Scientist: The target is an anti-sigma factor antagonist from Bacillota, with this sequence: MSLDIEIKFNEKENTWVISPIGEIDIYTSPKIKEILFESLEEKNSNILIDGEKLDYIDSTGLGVLISILKKVRESENHITIINLKSNIRKLFDITGLDKVFIIEE

The starting design is a 71-residue minibinder: GKEPLIAEAKRLIEIYKPSNDADVKEYIAVAQRDLKVILEGGEPDEDPIIGGLEVILAFLNRAFIEYIKSQ

Modelled complex:
């Protein structure tokens, strides 16, 4: 139940790059939601999530990502997710979220 | 709100719970685990809860598909 978040803005791509470290669940998801919404208020842009160090996500965590997606789509931006571990990638495939998030390897 | 989504999730879990299909059992187990967290977690922000319930329902929809294929 711990989550650290590394965040930077990629000026060349005009994109927030977010690297969650640990677990996204009902207890930690407010932290990532707050950071992402605050980042979008600073710069309304695309988001890239680097999942290399994301160890766990449950349905509540996926639900937070959906709420962020709805927010970025208001400005016709998108969310790209890279480096998902195979067990987590499976959750996106099963739920159909791979059709609304851009999932890359 | 969240109450109709909770009721629907509970209903679908009971329908598919008797299945012996491995994929259905996996998807039901995930749905039950995550629904329990939502119900016992009591949490505050409605957006993550609604989104989480929609994800649970997506697992249950996939369980339905696998259940039909197993008949």
């Amino acid at each position: 139940m711990s989550l650290d978040i590394e965040i930077k803005f990629n000026e060349k791509e005009n994109t927030w790059v977010i690297s969650p470290i640990g677990e996204i669940d009902i207890y930690t998801s407010p932290k990532i939601k707050e950071i992402l919404f605050e980042s979008l208020e600073e710069k309304n842009s695309n988001i890239l999530i680097d999942g290399e160090k994301l160890d766990y996500i449950d349905s509540t965590g996926l639900g937070v990502l959906i709420s962020i997606l709805k927010k970025v789509r208001e400005s016709e931006n998108h969310i790209t997710i890279i480096n998902l571990k195979s067990n987590i990638r499976k959750l996106f495939d099963i739920t159909g979220l791979d059709k609304v998030f851009i999932i890359e390897e | 709100g969240k109450e109709p989504l909770i009721a629907e999730a509970k209903r679908l879990i009971e329908i598919y719970k008797p299945s012996n299909d491995a994929d259905v059992k996996e998807y039901i187990a995930v749905a039950q685990r995550d629904l329990k967290v939502i119900l016992e977690g009591g949490e505050p922000d409605e957006d993550p809860i609604i989104g989480g319930l929609e994800v649970i329902l997506a697992f249950l929809n996939r369980a339905f598909i696998e259940y039909i294929k197993s008949q």

What is the site like?

Colleague: The target offers nonpolar side chains, including I26, L62, V64, L91 and I94, among polar and charged ones such as K33, D58, S59 and K90. Much of the site is helical, though I26, Y27, Y56 and D58 lie in loops. Every structure and binding outcome here is predicted, and none is measured.

Scientist: What happens in the first round, with G41→S in the binder's second helix?

Colleague: Predicted binding is greatly improved. The starting design has no reliable placement on the target, whereas S41 rests against target I26. Serine may steady the helix, being less flexible than glycine. This becomes the best design so far, the basis for the next substitution.

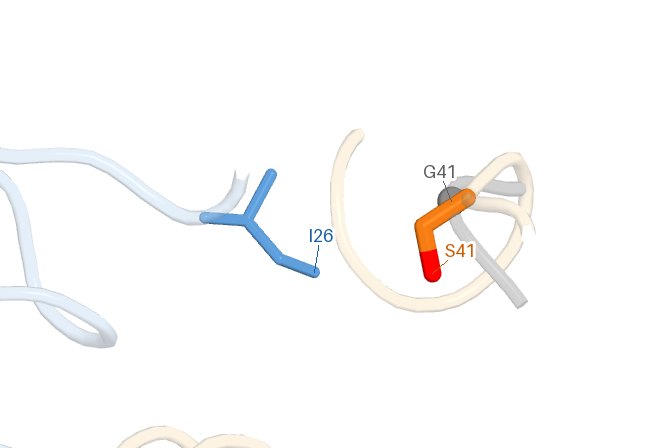
G41→S beside target I26, with the old side chain in gray, the new one in orange and target residues in blue. Each close-up shows one of several predicted models, with close polar atoms joined by dashes; a bond that most other predictions lack is treated as absent in the text.

Scientist: What about E26→H, in the same helix?

Colleague: Predicted affinity decreases. Glutamate forms a salt bridge with target K90, while histidine, lacking the negative charge, finds no lasting partner. The binder keeps E26.

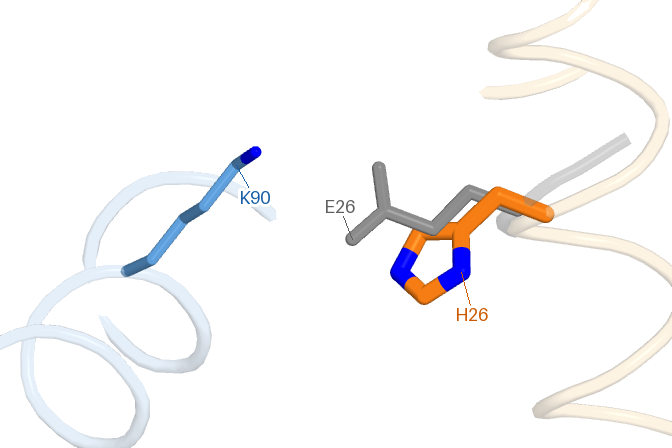
E26→H, shown with target K90.

Scientist: And back at position 41, S41→V?

Colleague: It is predicted to bind more weakly. Valine retains serine's contact with target I26 and adds target Y27, so the contacts don't explain the loss. Its branched shape may suit the helix less well. S41 stays.

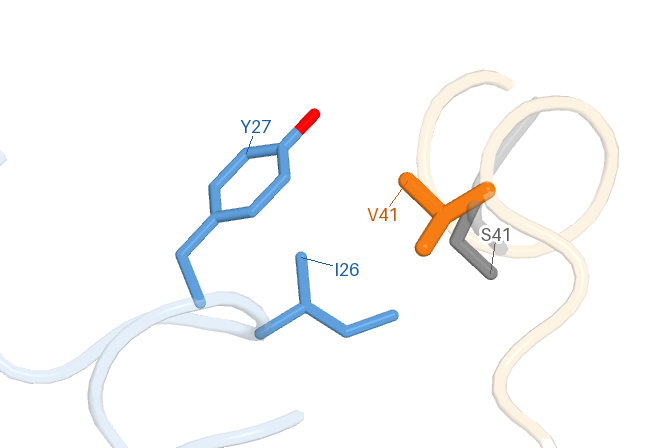
S41→V near target I26 and Y27.

Scientist: How does D34→N fare, also in the second helix?

Colleague: Predicted binding is sharply reduced. Aspartate lies against target S59 and hydrogen-bonds to it, backbone included, while the asparagine variant has no dependable pose. Although target D58 puts a like charge nearby, those bonds may rely on the binder's carboxylate, a stronger acceptor than an amide.

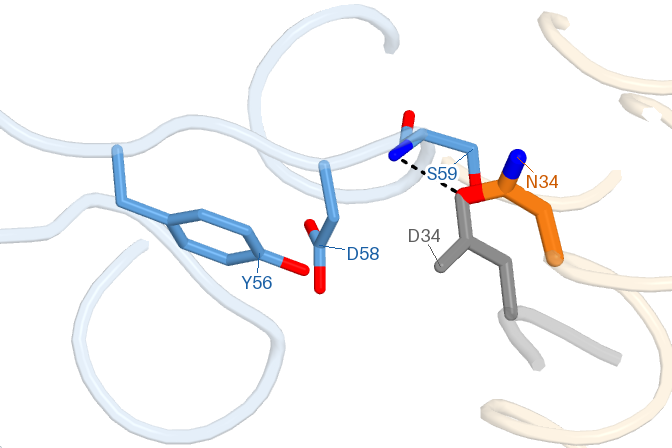
D34→N with target Y56, D58 and S59.

Scientist: In the third helix, what does R62→E do?

Colleague: It is predicted to impair binding severely. Arginine lies along target I94 and hydrogen-bonds to its backbone. Glutamate, which is shorter and cannot donate that bond, only grazes the residue.

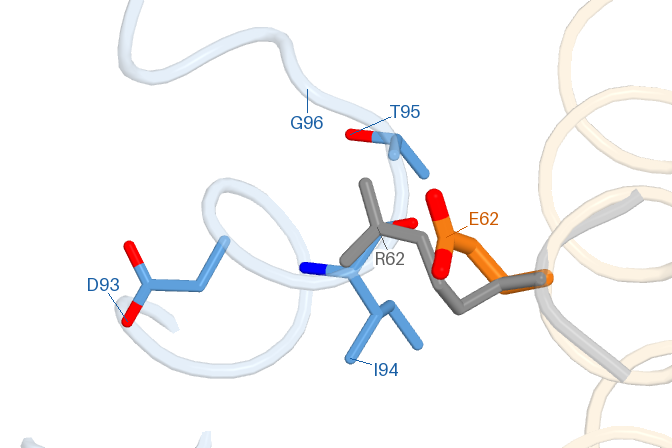
R62→E alongside target D93, I94, T95 and G96.

Scientist: And V55→D in that helix?

Colleague: Predicted affinity decreases steeply. Valine nestles against target S59 and L62, and with aspartate the binder's placement becomes uncertain. Burying a charge beside a leucine is probably costly.

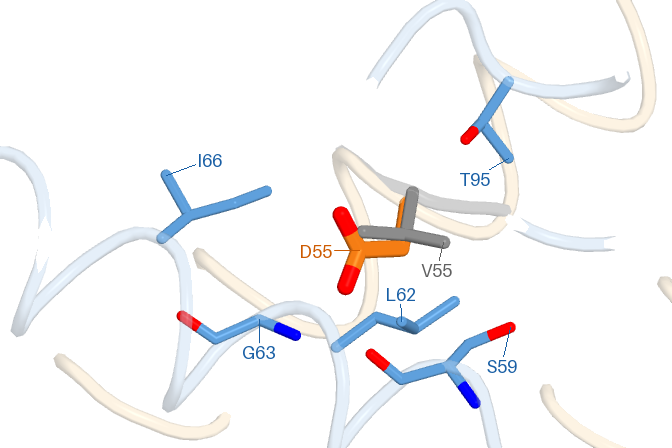
V55→D, with the variant laid onto the earlier design's pose, near target S59, L62 and G63.

Scientist: What of D45→T, in the loop between those helices?

Colleague: That is predicted to be very damaging. Neither aspartate nor threonine touches the target consistently here, so the contacts offer no explanation. Aspartate might help shape the loop.

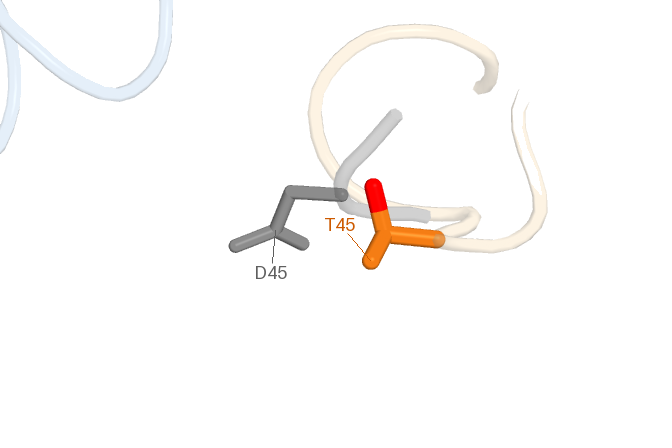
D45→T, with the old binder laid onto the new pose and no target residue close enough to draw.

Scientist: How about I56→T, in the third helix?

Colleague: The variant is predicted to bind far more weakly. Isoleucine presses on target S59, and threonine leaves no convincing complex. The smaller, more polar side chain may weaken packing there or within the binder.

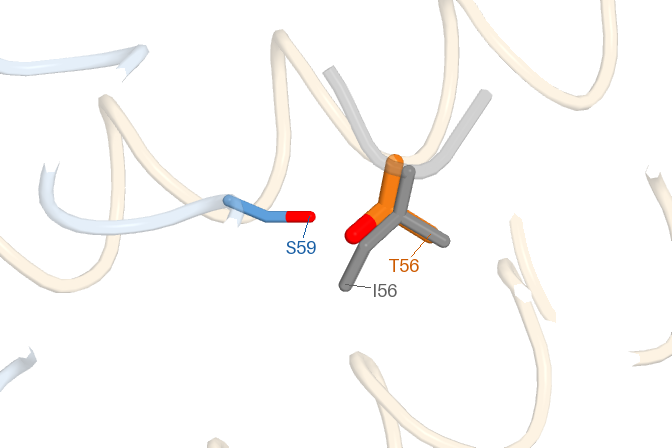
I56→T next to target S59.

Scientist: Returning to the loop, what does D45→P give?

Colleague: Predicted binding is greatly reduced. Unlike aspartate, the proline touches target P30, as binder P48 now does, and the backbone of binder G42 gains a hydrogen bond to target Y27. However, binder A58 loses contact with target T95. Proline may reshape the loop and shift the binder, so added contacts need not mean a better fit.

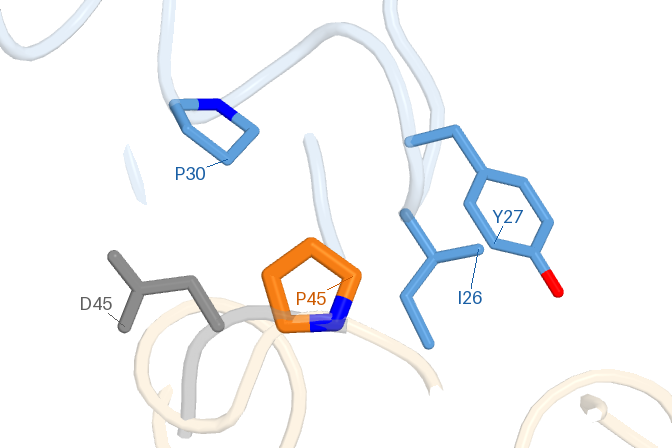
D45→P, with the old binder laid onto the new pose, beside target I26, Y27 and P30.

Scientist: And the substitution V55→L?

Colleague: It is predicted to impair binding badly. Valine's fit against target S59 and L62 gives way to an unsettled pose. Since both leucine and aspartate fare poorly, shape probably matters here as well as nonpolar character.

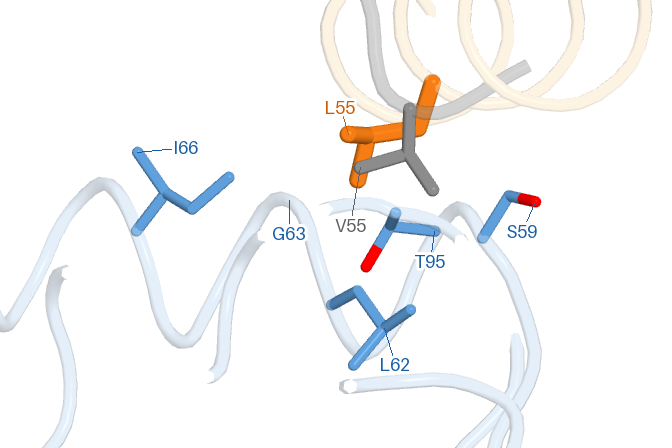
V55→L among target S59, L62, G63, I66 and T95.

Scientist: What happens with F59→Q, in the third helix?

Colleague: There is a large decrease in predicted affinity. Phenylalanine covers target L91, I94 and T95, whereas the glutamine variant cannot be placed reliably. A flexible amide seems a poor match for that largely nonpolar patch.

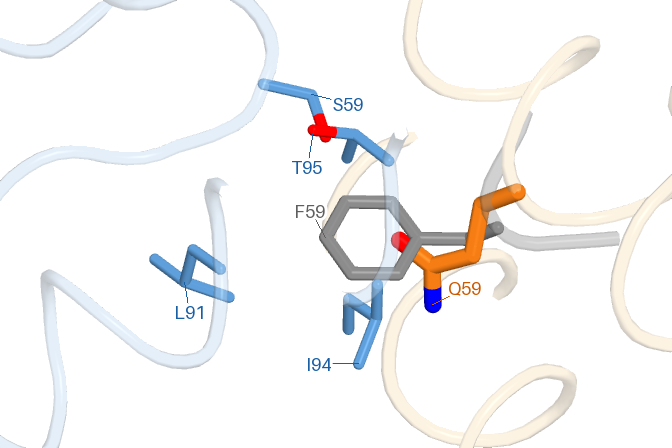
F59→Q facing target L91, I94 and T95.

Scientist: And R33→H, in the second helix?

Colleague: Predicted binding is essentially unchanged. Arginine leans on target Y56 and hydrogen-bonds to it. Histidine merely brushes it, while binder S41 gains contact with target Y27. Either arginine's interactions contribute little or the new contact compensates. The best design so far still carries only G41→S.

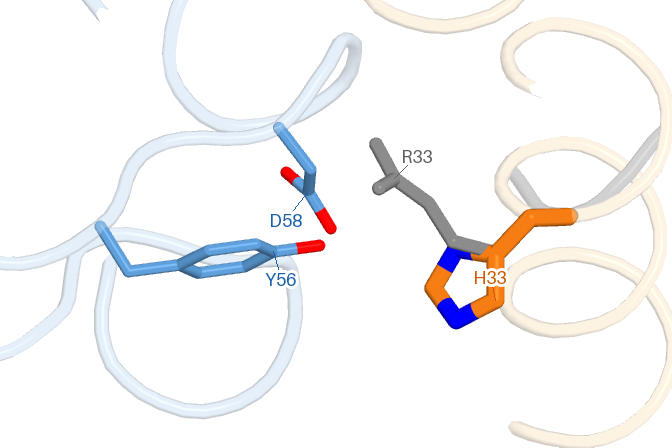
R33→H with target Y56 and D58.

Scientist: What does D34→L do?

Colleague: It is predicted to be highly damaging. Leucine's side chain cannot make aspartate's hydrogen bonds to target S59, and no clear pose emerges. As with asparagine, removing the charge near target D58 apparently costs more than it saves.

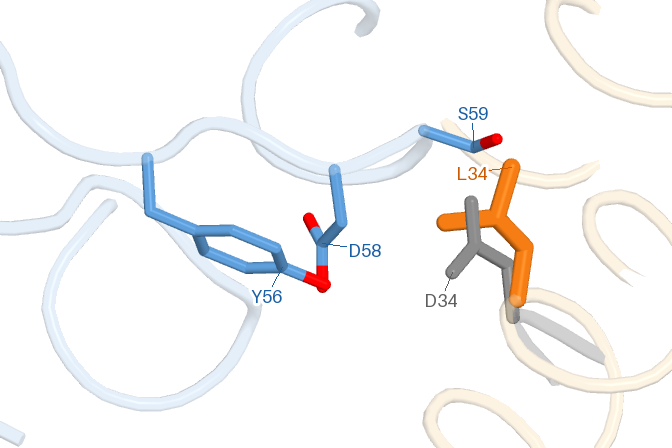
D34→L, with the variant laid onto the earlier design's pose, near target Y56, D58 and S59.

Scientist: One helical turn along, how does V37→F fare?

Colleague: Predicted affinity decreases sharply. Valine sits against target I26, but with phenylalanine the binding arrangement is in doubt. The ring may be too bulky for the space.

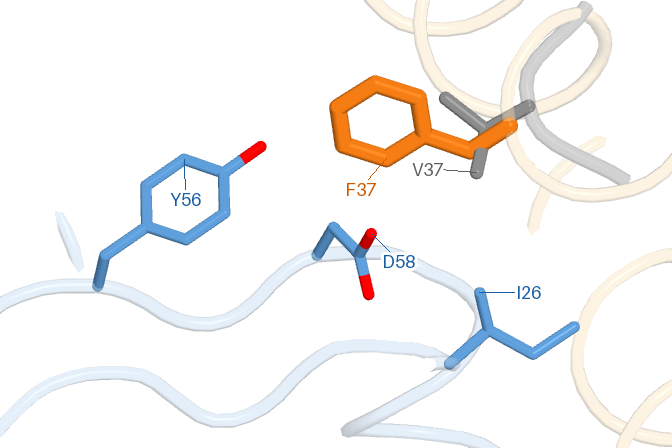
V37→F beside target I26, Y56 and D58.

Scientist: What about F64→K, in the third helix?

Colleague: This design is predicted to bind much more tightly. Neither residue makes sustained contact with the target, so the cause is unclear. Lysine may suit a position facing water better than a nonpolar ring does. K64 joins S41 in the best design so far.

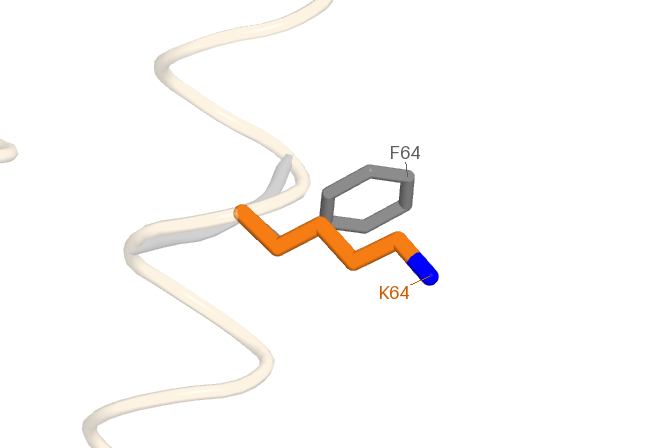
F64→K, with no target residue near enough to draw.

Scientist: On that background, what does R62→W do?

Colleague: Predicted binding is severely reduced. Arginine's packing and backbone hydrogen bond at target I94 give way to an uncertain placement. Together with the glutamate result, this suggests a preference for a long, flexible, positively charged side chain.

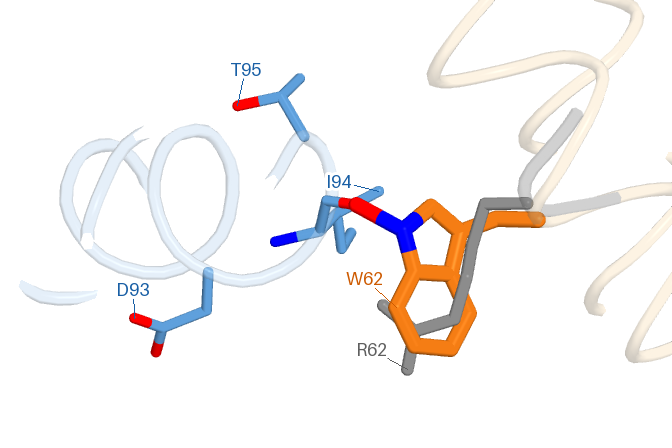
R62→W near target D93, I94 and T95.

Scientist: And F59→Y?

Colleague: It is predicted to impair binding. Both rings contact target L91, I94 and T95, so no lost partner accounts for it. Tyrosine's hydroxyl may be awkward to bury, which fits the larger loss with polar glutamine. The binder keeps F59.

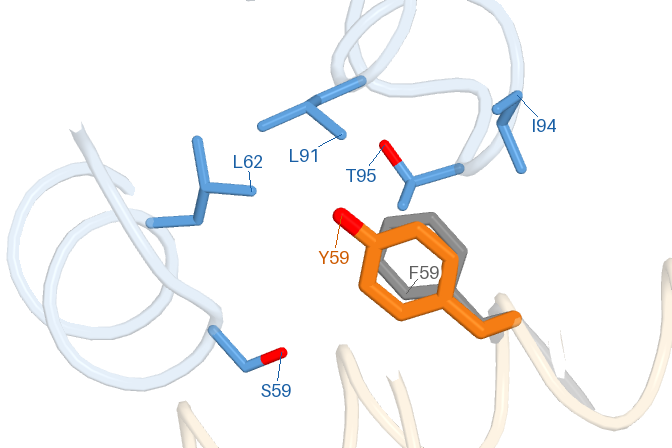
F59→Y among target L62, L91, I94 and T95.

Scientist: How does the round with P48→L go, near the start of the third helix?

Colleague: Predicted affinity increases greatly. Proline touches only target V64, while leucine also reaches target S29, P30 and T60, probably filling that space better. Elsewhere, binder D45 gains a salt bridge with target K33, and binder F59 reaches target L62. In exchange, binder I49 leaves target I26, and binder R62 loses its hydrogen bond to the backbone of target I94. L48 is carried forward.

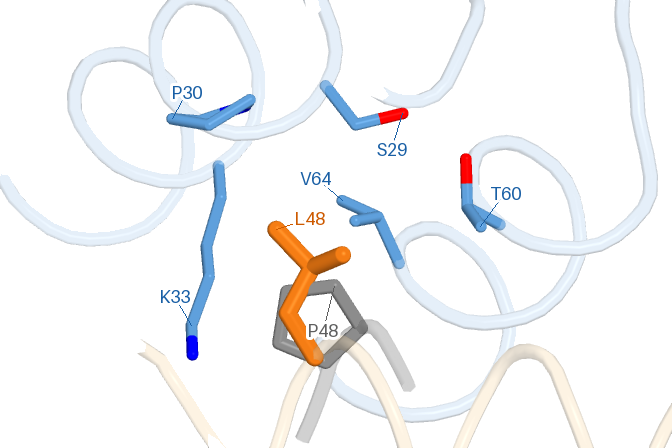
P48→L with target S29, P30, K33, T60 and V64.

Scientist: And G52→Y, a turn further along?

Colleague: It is predicted to bind much more weakly. Glycine just skims target S59 and T60. Tyrosine presses against target T60 and G63, but binder R33 and E43 lose their packing against target Y56 and I26 respectively, and binder D45 loses its salt bridge with target K33. The ring may wedge the surfaces apart. G52 stays.

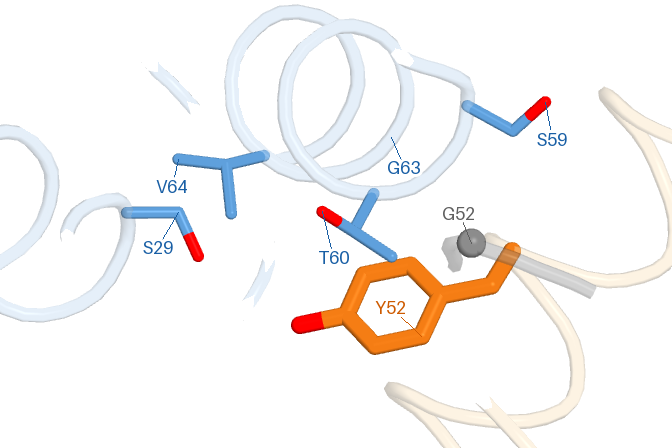
G52→Y near target S59, T60, G63 and V64.

Scientist: Which design is best overall?

Colleague: The one combining G41→S, P48→L and F64→K: GKEPLIAEAKRLIEIYKPSNDADVKEYIAVAQRDLKVILESGEPDEDLIIGGLEVILAFLNRAKIEYIKSQ

It is predicted to bind far more tightly than the start, with a confidently modelled interface.

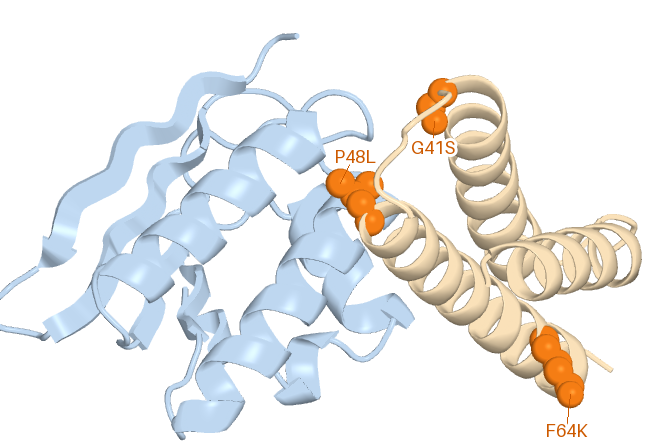
The final complex, with the target in pale blue, the binder in pale orange and side chains that differ from the start as orange spheres.

Scientist: So what does this target want from a binder?

Colleague: The predictions favor closely fitted nonpolar side chains on the binder's second and third helices. That means V37 against target I26, L48 across target S29, P30, T60 and V64, V55 and I56 around target S59, and F59 over target L62, L91, I94 and T95.

Among the binder's polar residues, they favor D34 for hydrogen bonds to target S59, E26 and D45 for salt bridges with target K90 and K33, a small serine at 41 beside target I26, and R62 along target I94. Binder position 33 tolerates histidine, and lysine is preferred to phenylalanine at 64, away from the contacts.

They argue against extra bulk at binder positions 37, 52 and 55, added polarity at 55, 56 and 59, and giving up the binder's charged residues at 26, 34, 45 and 62.